# A nanobody on the helical face of a phasin

The surface this nanobody covered was a helical stretch near the N-terminus of a phasin from a Pseudomonadota bacterium. Leucine, methionine, phenylalanine and several tryptophans lay along it, interspersed with polar and charged side chains.

Target sequence: MVNNMDVQKLSQESLDRAMRWFGDWNKNWQAIANEISDYSKRSFEQSTKAFEKLLSAKSMEQAIEIQTDYARRACEDYLQEMTKLGNMYANFAKEVYKPLDTGN

Starting nanobody: QVQLQESGGGLVQPGGSLRLSCIASGRTSSIEVVGWFRQVPGKERTFVSGISWDLGNTYYVNSVKGRFTISRDRAKNTVYLQMNSLKPEDTAVYYCAALLDGEDYAYWGQGTQVTVSS

This is the structural model for those sequences.
């Protein structure tokens, strides 16, 4: 009688663990989506600032300098973002391969 | 808390299709993920497929990949499981479950019977 109750409790815990695993899987996707959104916002703000500077440029030399500085920063930010996203995706892939039922 | 009601089960021939529905009511704005499980008589309830509420990301176990499609309609608080190319081994009671954000236990529906037989 007690052993049957213990089996029922373990089975329910396994179901809750499966749902919690899927919840954590979802949280990892949310983290990646949030990072992409944050990068997109930062990139848009940087391009807006560069555009405003271009509207105020008084020479072709000044305009070239503004565009060159923007391109350098944008390239550096892109490379840093690709590295960050790559690490997040790699960590997420490791978690996806963890067994759902290791405690059963 | 949230209440779940499954529907759409029935008897179908091998190779046939069914679409299950899971309608949620109550604190539906707190739903994090919804999953479908199935239980064959005499066996434990097992995970089949899941979908995240906000992003719509989906997950399928290998035995149903390519045959089952999970989706949700947030406006109707409903999750669907489109089951195609059904096989006799898909015969089970199908349950939907919801996990609310910040909670460690799932809410369960009553189940709907799917029978695949000649």
């Amino acid at each position: 009688m007690v052993n049957n109750m213990d089996v029922q409790k373990l089975s329910q815990e396994s179901l809750d663990r499966a749902m919690r695993w899927f919840g954590d899987w979802n949280k990892n996707w949310q983290a990646i989506a949030n990072e992409i959104s944050d990068y997109s916002k930062r990139s848009f703000e940087q391009s807006t600032k560069a555009f405003e500077k271009l509207l105020s440029a008084k020479s072709m030399e000044q305009a070239i300098e503004i565009q060159t500085d923007y391109a350098r920063r944008a390239c550096e930010d892109y490379l840093q973002e690709m590295t960050k996203l790559g690490n997040m995706y790699a960590n997420f892939a490791k978690e996806v391969y963890k067994p759902l039922d290791t405690g059963n | 808390q949230v209440q779940l009601q499954e529907s759409g089960g029935g008897l179908v021939q091998p190779g046939g299709s069914l679409r299950l529905s899971c309608i949620a009511s109550g604190r539906t704005s707190s739903i994090e993920v919804v999953g479908w499980f199935r239980q064959v008589p005499g066996k434990e309830r097992t995970f089949v497929s899941g979908i995240s509420w906000d992003l719509g990301n989906t997950y399928y176990v290998n035995s149903v990949k390519g045959r089952f499609t999970i989706s949700r309609d947030r406006a109707k608080n409903t999750v669907y499981l489109q089951m195609n190319s059904l096989k006799p081994e898909d015969t089970a009671v199908y349950y939907c479950a919801a996990l609310l954000d910040g909670e460690d236990y799932a809410y369960w529906g009553q189940g709907t019977q799917v029978t695949v037989s000649s």

Numbering runs sequentially along each chain rather than by an antibody scheme. Nothing was measured at the bench: every structure was modelled, and every effect was judged from the computed interface.

At the start, the binder's framework and CDR3 covered target Leu15 through Met19, CDR1 crossed the middle of the site, and CDR2 ran from target Trp21 to Gln30. Each trial was made on, and compared with, the template, meaning the best design up to that point.

## CDR3 and CDR1 around the target's methionine

Trial 1 was Ala106→Tyr in CDR3. The alanine lay against target Met19, and its backbone hydrogen-bonded to target Asp16. The substitution was predicted to be deleterious, and the variant could not be placed reliably on the target. With the backbone so close to the helix, there was probably little room for a ring.

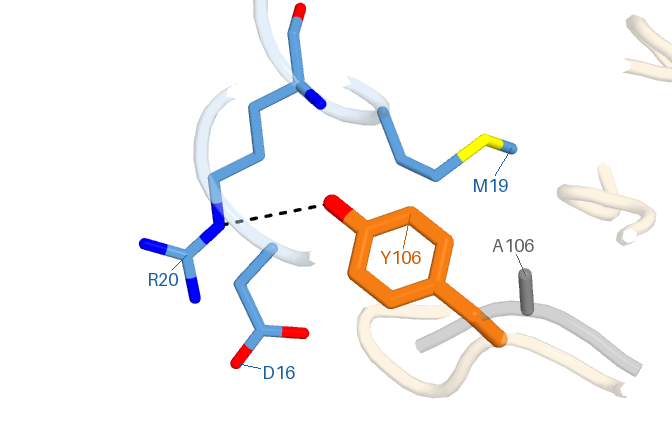
Ala106→Tyr beside target Asp16, Met19 and Arg20, with the old side chain in gray, the new one in orange and target residues in blue. These views use one predicted model apiece and draw its polar contacts as dashes; a bond that most other predictions lack is treated as absent in the text.

Trial 2 combined Ala97→Asp/Leu100→Ile. Binder Ala97 also touched target Met19, while Leu100 had no consistent partner. The pair was predicted to be deleterious and gave no dependable binding mode. Burying a carboxylate against methionine would be costly, although the two substitutions were not separated.

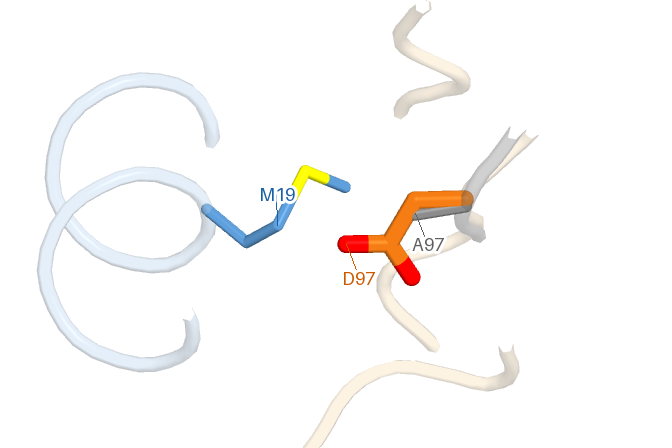
Ala97→Asp near target Met19, with the variant superposed on the earlier design's pose.

In trial 3, Val33→Asn/Tyr105→His, the CDR1 valine had rested on target Phe22, Gly23 and Asn26, and the CDR3 tyrosine had only grazed target Asp16. The prediction was deleterious, with the complex left uncertain. I suspected the valine more, since it had more to lose and an amide is a poor substitute for a hydrophobe beside phenylalanine.

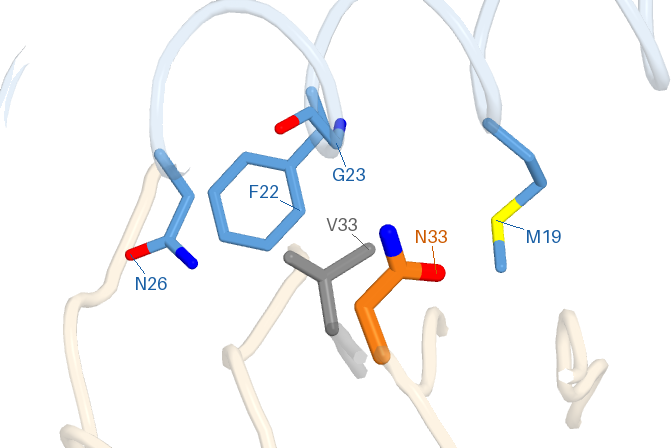
Val33→Asn with target Met19, Phe22, Gly23 and Asn26.

Trial 4, Leu99→Gly, removed a CDR3 side chain that leaned on target Met19. This was predicted to be deleterious, and no convincing pose emerged. Glycine likely left the methionine less covered and may also have loosened the loop.

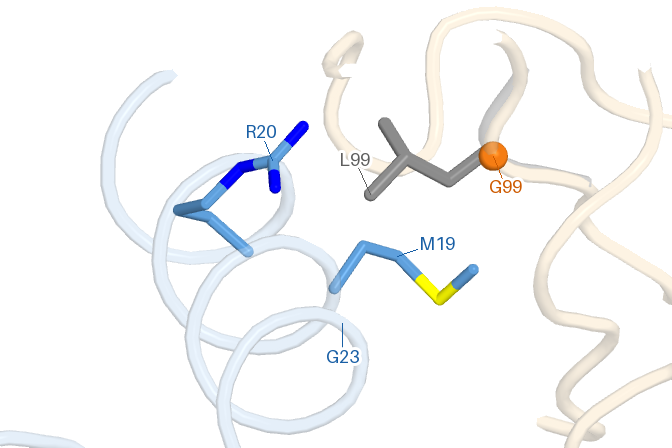
Leu99→Gly near target Met19, Arg20 and Gly23, with the variant overlaid on the earlier design's pose.

## CDR2 along the aromatic ridge

Trial 5 introduced Tyr59→Trp/Leu100→Glu. Binder Tyr59 sat among target Trp21, Phe22 and Trp25, whereas Leu100 made no lasting contact. Together they were predicted to be deleterious, and the binder's position became unclear. The indole might have fitted poorly, or the new charge might have disturbed CDR3.

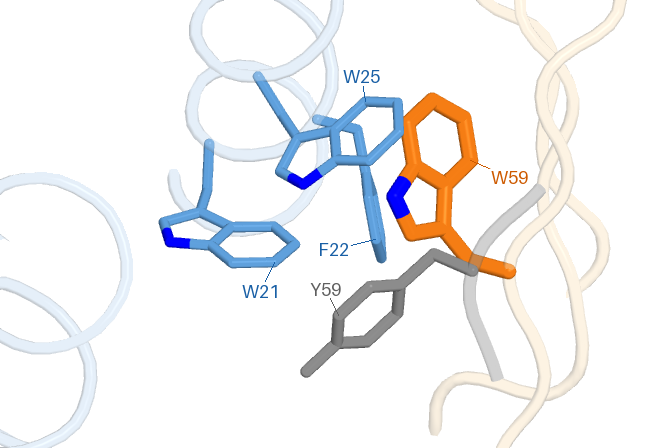
Tyr59→Trp with target Trp21, Phe22 and Trp25.

Trial 6, Tyr59→Phe/Ala97→Ile, took the hydroxyl off that same ring and enlarged the alanine next to target Met19. A deleterious effect was predicted, again without a trustworthy pose. Crowding at the methionine was plausible, but a role for the hydroxyl could not be excluded. The starting design remained the template.

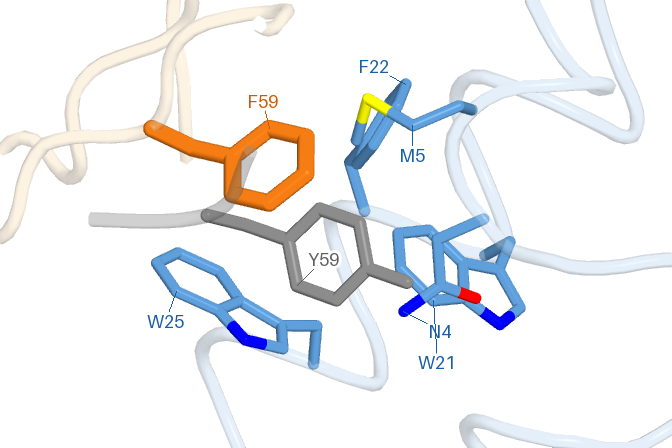
Tyr59→Phe with target Asn4, Met5, Trp21, Phe22 and Trp25.

Trial 7 was Asn57→Phe, replacing a small amide that lay on target Trp25 and Trp29. It was predicted to be beneficial, and the variant became the template. The phenylalanine kept both tryptophan contacts and reached target Gln30, while binder Glu32 and Asp101 gained salt bridges to target Lys27. A broad nonpolar ring presumably complemented the two indoles better than an amide.

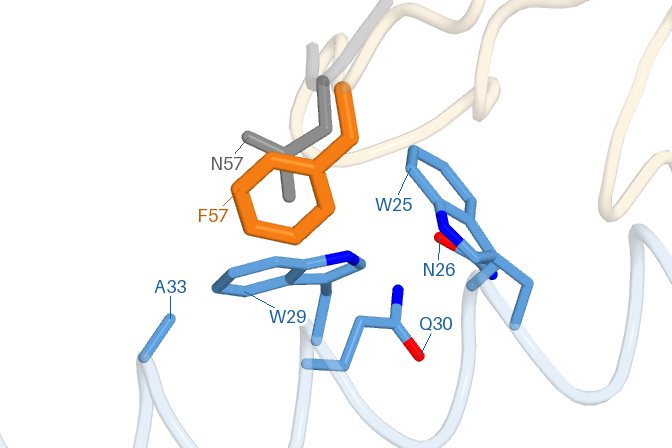
Asn57→Phe with target Trp25, Asn26, Trp29, Gln30 and Ala33.

In trial 8, Leu55→Tyr replaced a leucine whose only partner in this template was target Gln30. The substitution was predicted to be beneficial and was carried forward. The tyrosine retained Gln30, extended to target Ala33 and hydrogen-bonded to target Asn34. Elsewhere, binder Glu32 settled against target Lys27, and binder Asp104 against target Arg20. A long aromatic side chain with a polar tip seemed well suited to this partly polar edge, where it covered another helical turn.

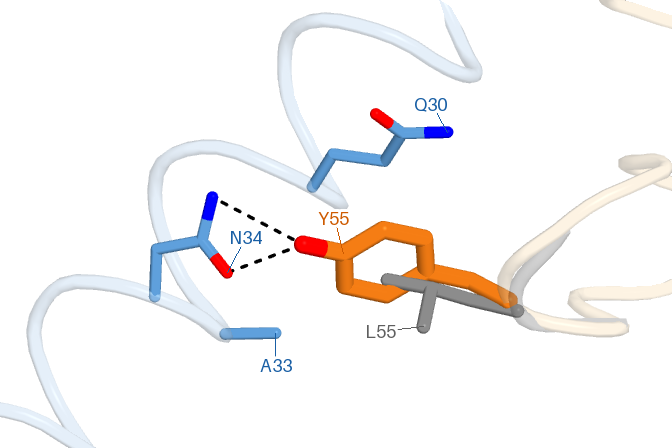
Leu55→Tyr with target Gln30, Ala33 and Asn34.

## The floor of the binding surface and its neighbors

Trial 9, Gly50→Val, added a side chain at the base of CDR2, where the glycine had just brushed target Phe22. The predicted effect was strongly deleterious. The valine did meet target Phe22 and Trp25, and binder Glu32 picked up target Asn26. However, binder Phe37, Phe57 and Tyr59 lost their contacts with target Ala18, Gln30 and Trp21, respectively. The valine apparently acted as a wedge, gaining local contact while shifting the helix away from its other partners.

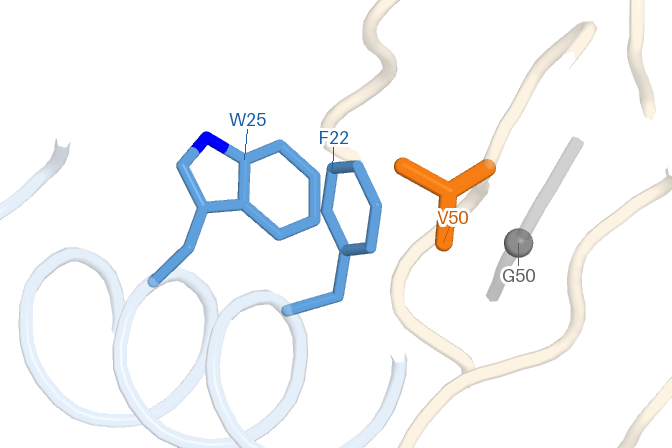
Gly50→Val with target Phe22 and Trp25.

Trial 10 placed Gly35→Leu in CDR1, at a glycine in marginal contact with target Met19. It was predicted to be strongly deleterious, and the model no longer settled on a clear complex. A side chain as large as leucine probably took up space that the methionine needed.

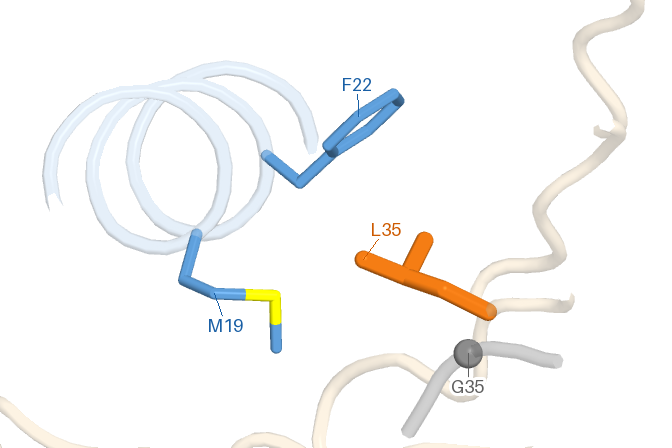
Gly35→Leu with target Met19 and Phe22.

Trial 11 paired Ser52→Gly/Tyr105→Lys. The CDR2 serine touched and hydrogen-bonded to target Asn26, and the tyrosine lay at the fringe of target Asp16. The combination was predicted to be beneficial and became the template. Gly52 only skimmed target Phe22 and Asn26, and Lys105 stayed marginal to Asp16, so the contacts did not explain the gain. Closer seating of the helix or a long-range attraction to the aspartate could have contributed, but neither substitution was made alone.

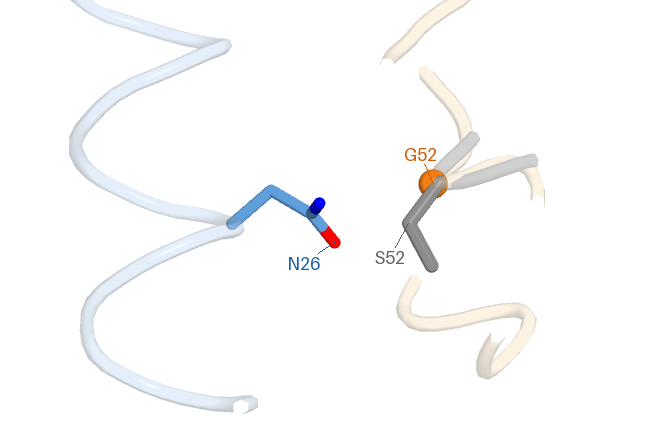
Ser52→Gly beside target Asn26.

## Loop positions along the helix

Trial 12, Phe57→Leu, exchanged the ring on target Trp25, Trp29 and Gln30 for an aliphatic side chain. This was predicted to be deleterious. Leucine still touched both tryptophans but fell short of Gln30, suggesting that size and a flat aromatic face mattered beyond hydrophobicity alone.

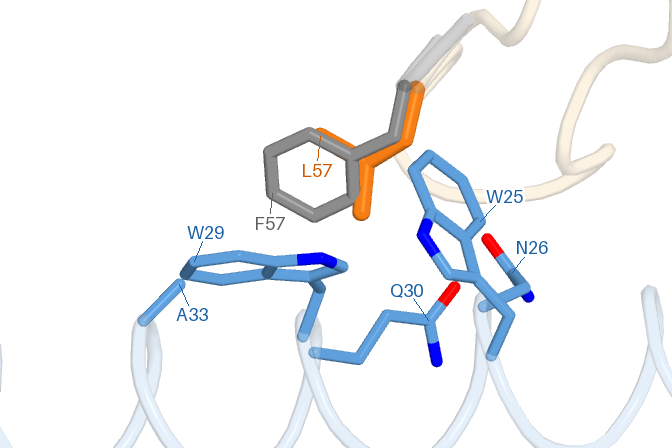
Phe57→Leu with target Trp25, Asn26, Trp29, Gln30 and Ala33.

Trial 13 was Lys105→His, at the residue loosely adjoining target Asp16. The prediction was neutral, and lysine was kept. Histidine lay against the aspartate and hydrogen-bonded to it, but a bond at the rim competes with water and may have added little. A full positive charge seemed unnecessary here, and this tolerance of histidine made Val33→Asn the likelier cause in trial 3.

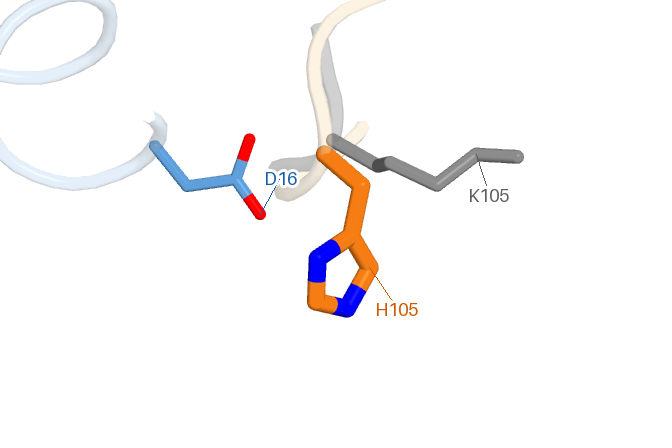
Lys105→His beside target Asp16.

In trial 14, Gly35→Ala put a methyl group on the glycine near target Met19. It was predicted to be neutral and was not adopted. The alanine made direct contact with the methionine, so the space appeared to admit a methyl but not a leucine.

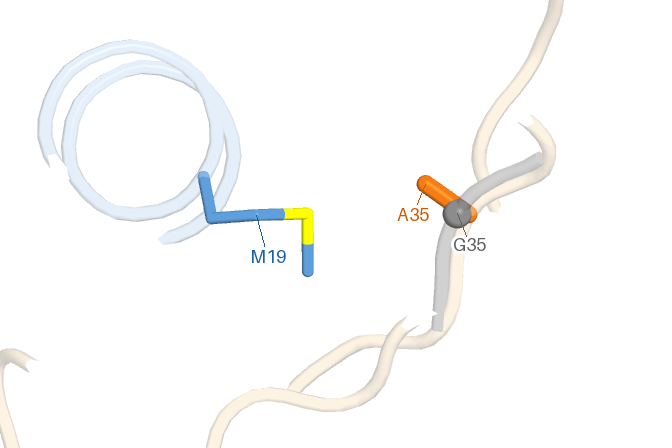
Gly35→Ala beside target Met19.

Trial 15, Glu32→Trp, replaced the CDR1 glutamate that lay along target Lys27 and formed a salt bridge with it. The effect was predicted to be neutral, leaving the template unchanged. Tryptophan contacted target Gly23, Lys27 and Gln30 and hydrogen-bonded to the Gly23 backbone. These interactions plausibly offset the lost ion pair.

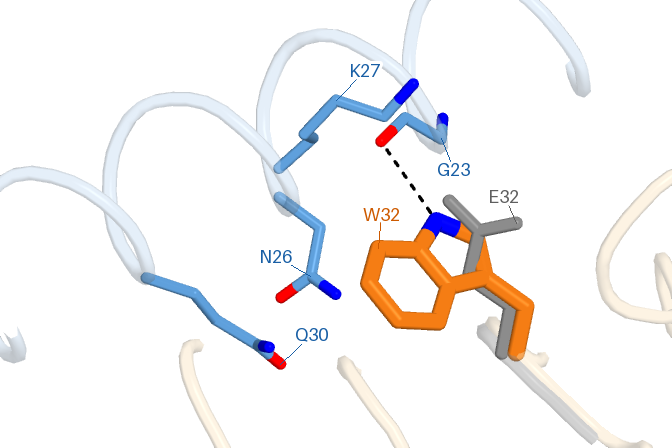
Glu32→Trp with target Gly23, Asn26, Lys27 and Gln30.

Trial 16 made the conservative substitution Val34→Ile at a CDR1 residue that scarcely reached target Phe22. A neutral effect was predicted, and valine stayed. Isoleucine was no more engaged, probably because this side chain pointed mainly into the nanobody.

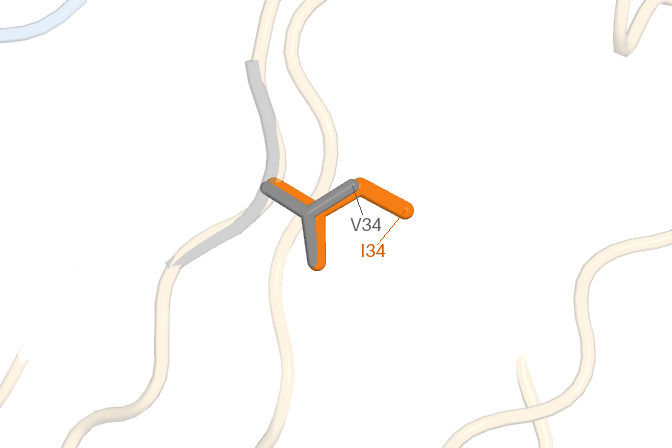
Val34→Ile, with no target residue near enough to be drawn.

Trial 17, Phe57→Asn, restored the original amide in place of the ring covering target Trp25, Trp29 and Gln30. The reversion was predicted to be strongly deleterious. Asparagine still touched the tryptophans and hydrogen-bonded to target Asn26, but it lost Gln30. On this template the order was thus phenylalanine, leucine, asparagine, consistent with broad nonpolar coverage being worth more than that hydrogen bond.

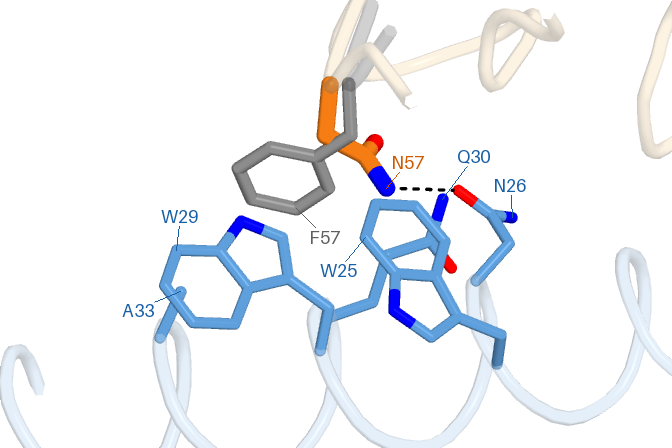
Phe57→Asn with target Trp25, Asn26, Trp29, Gln30 and Ala33.

Trial 18 was Asp104→Ser, at a CDR3 residue lying only lightly against target Asp16 and Arg20. It was predicted to be neutral and was not retained. The serine's backbone hydrogen-bonded to Arg20, an interaction that needs no particular side chain, and the acidic group appeared dispensable.

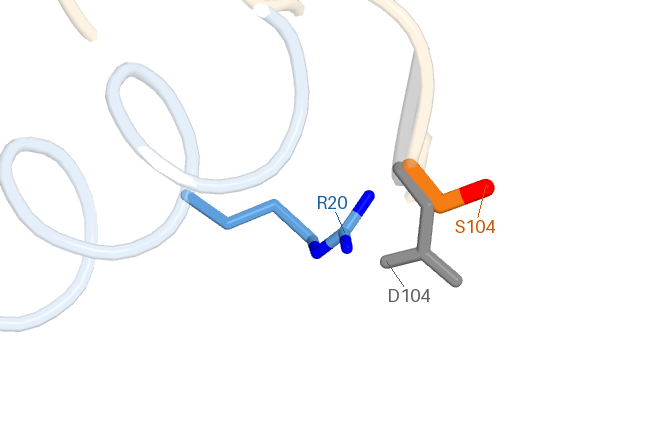
Asp104→Ser beside target Arg20.

## The assembled interface

The best design was the template from trial 11, carrying Ser52→Gly/Leu55→Tyr/Asn57→Phe/Tyr105→Lys. It was predicted to be a large improvement on the start, although confidence in its modelled interface was only moderate.

Final nanobody: QVQLQESGGGLVQPGGSLRLSCIASGRTSSIEVVGWFRQVPGKERTFVSGIGWDYGFTYYVNSVKGRFTISRDRAKNTVYLQMNSLKPEDTAVYYCAALLDGEDKAYWGQGTQVTVSS

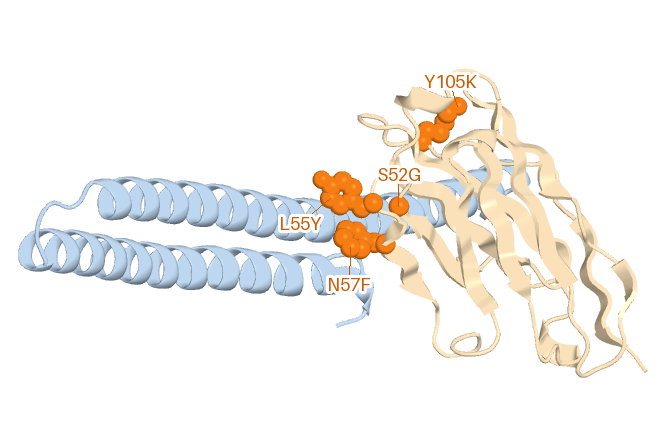
The final complex, with the target in pale blue, the binder in pale orange and the side chains that differ from the start as orange spheres.

## What this surface wants from a binder

The predictions favored aromatic side chains along CDR2. The clearest case was binder Phe57 over target Trp25 and Trp29, followed by binder Tyr55 reaching target Ala33 and Asn34. Binder Tyr59 on target Trp21, Phe22 and Trp25, and binder Val33 on target Phe22, looked worth preserving, though both were altered only in pairs.

Around target Met19, the models favored keeping binder Leu99 with small neighbors: alanine at 106, probably alanine at 97, and glycine or alanine at 35. Binder Gly50 likewise seemed to leave necessary room for target Phe22. Framework residues Phe37, Arg45, Phe47 and Trp108 completed the cover over target Leu15, Ala18, Met19 and Phe22, but were never varied.

Binder positions 32, 104 and 105 tolerated different chemistry, and new hydrogen bonds there brought no predicted gain. What the predictions disfavored was adding bulk beneath the helix, stripping hydrophobic cover from the methionine, or putting a smaller or polar residue in place of the ring on the two tryptophans.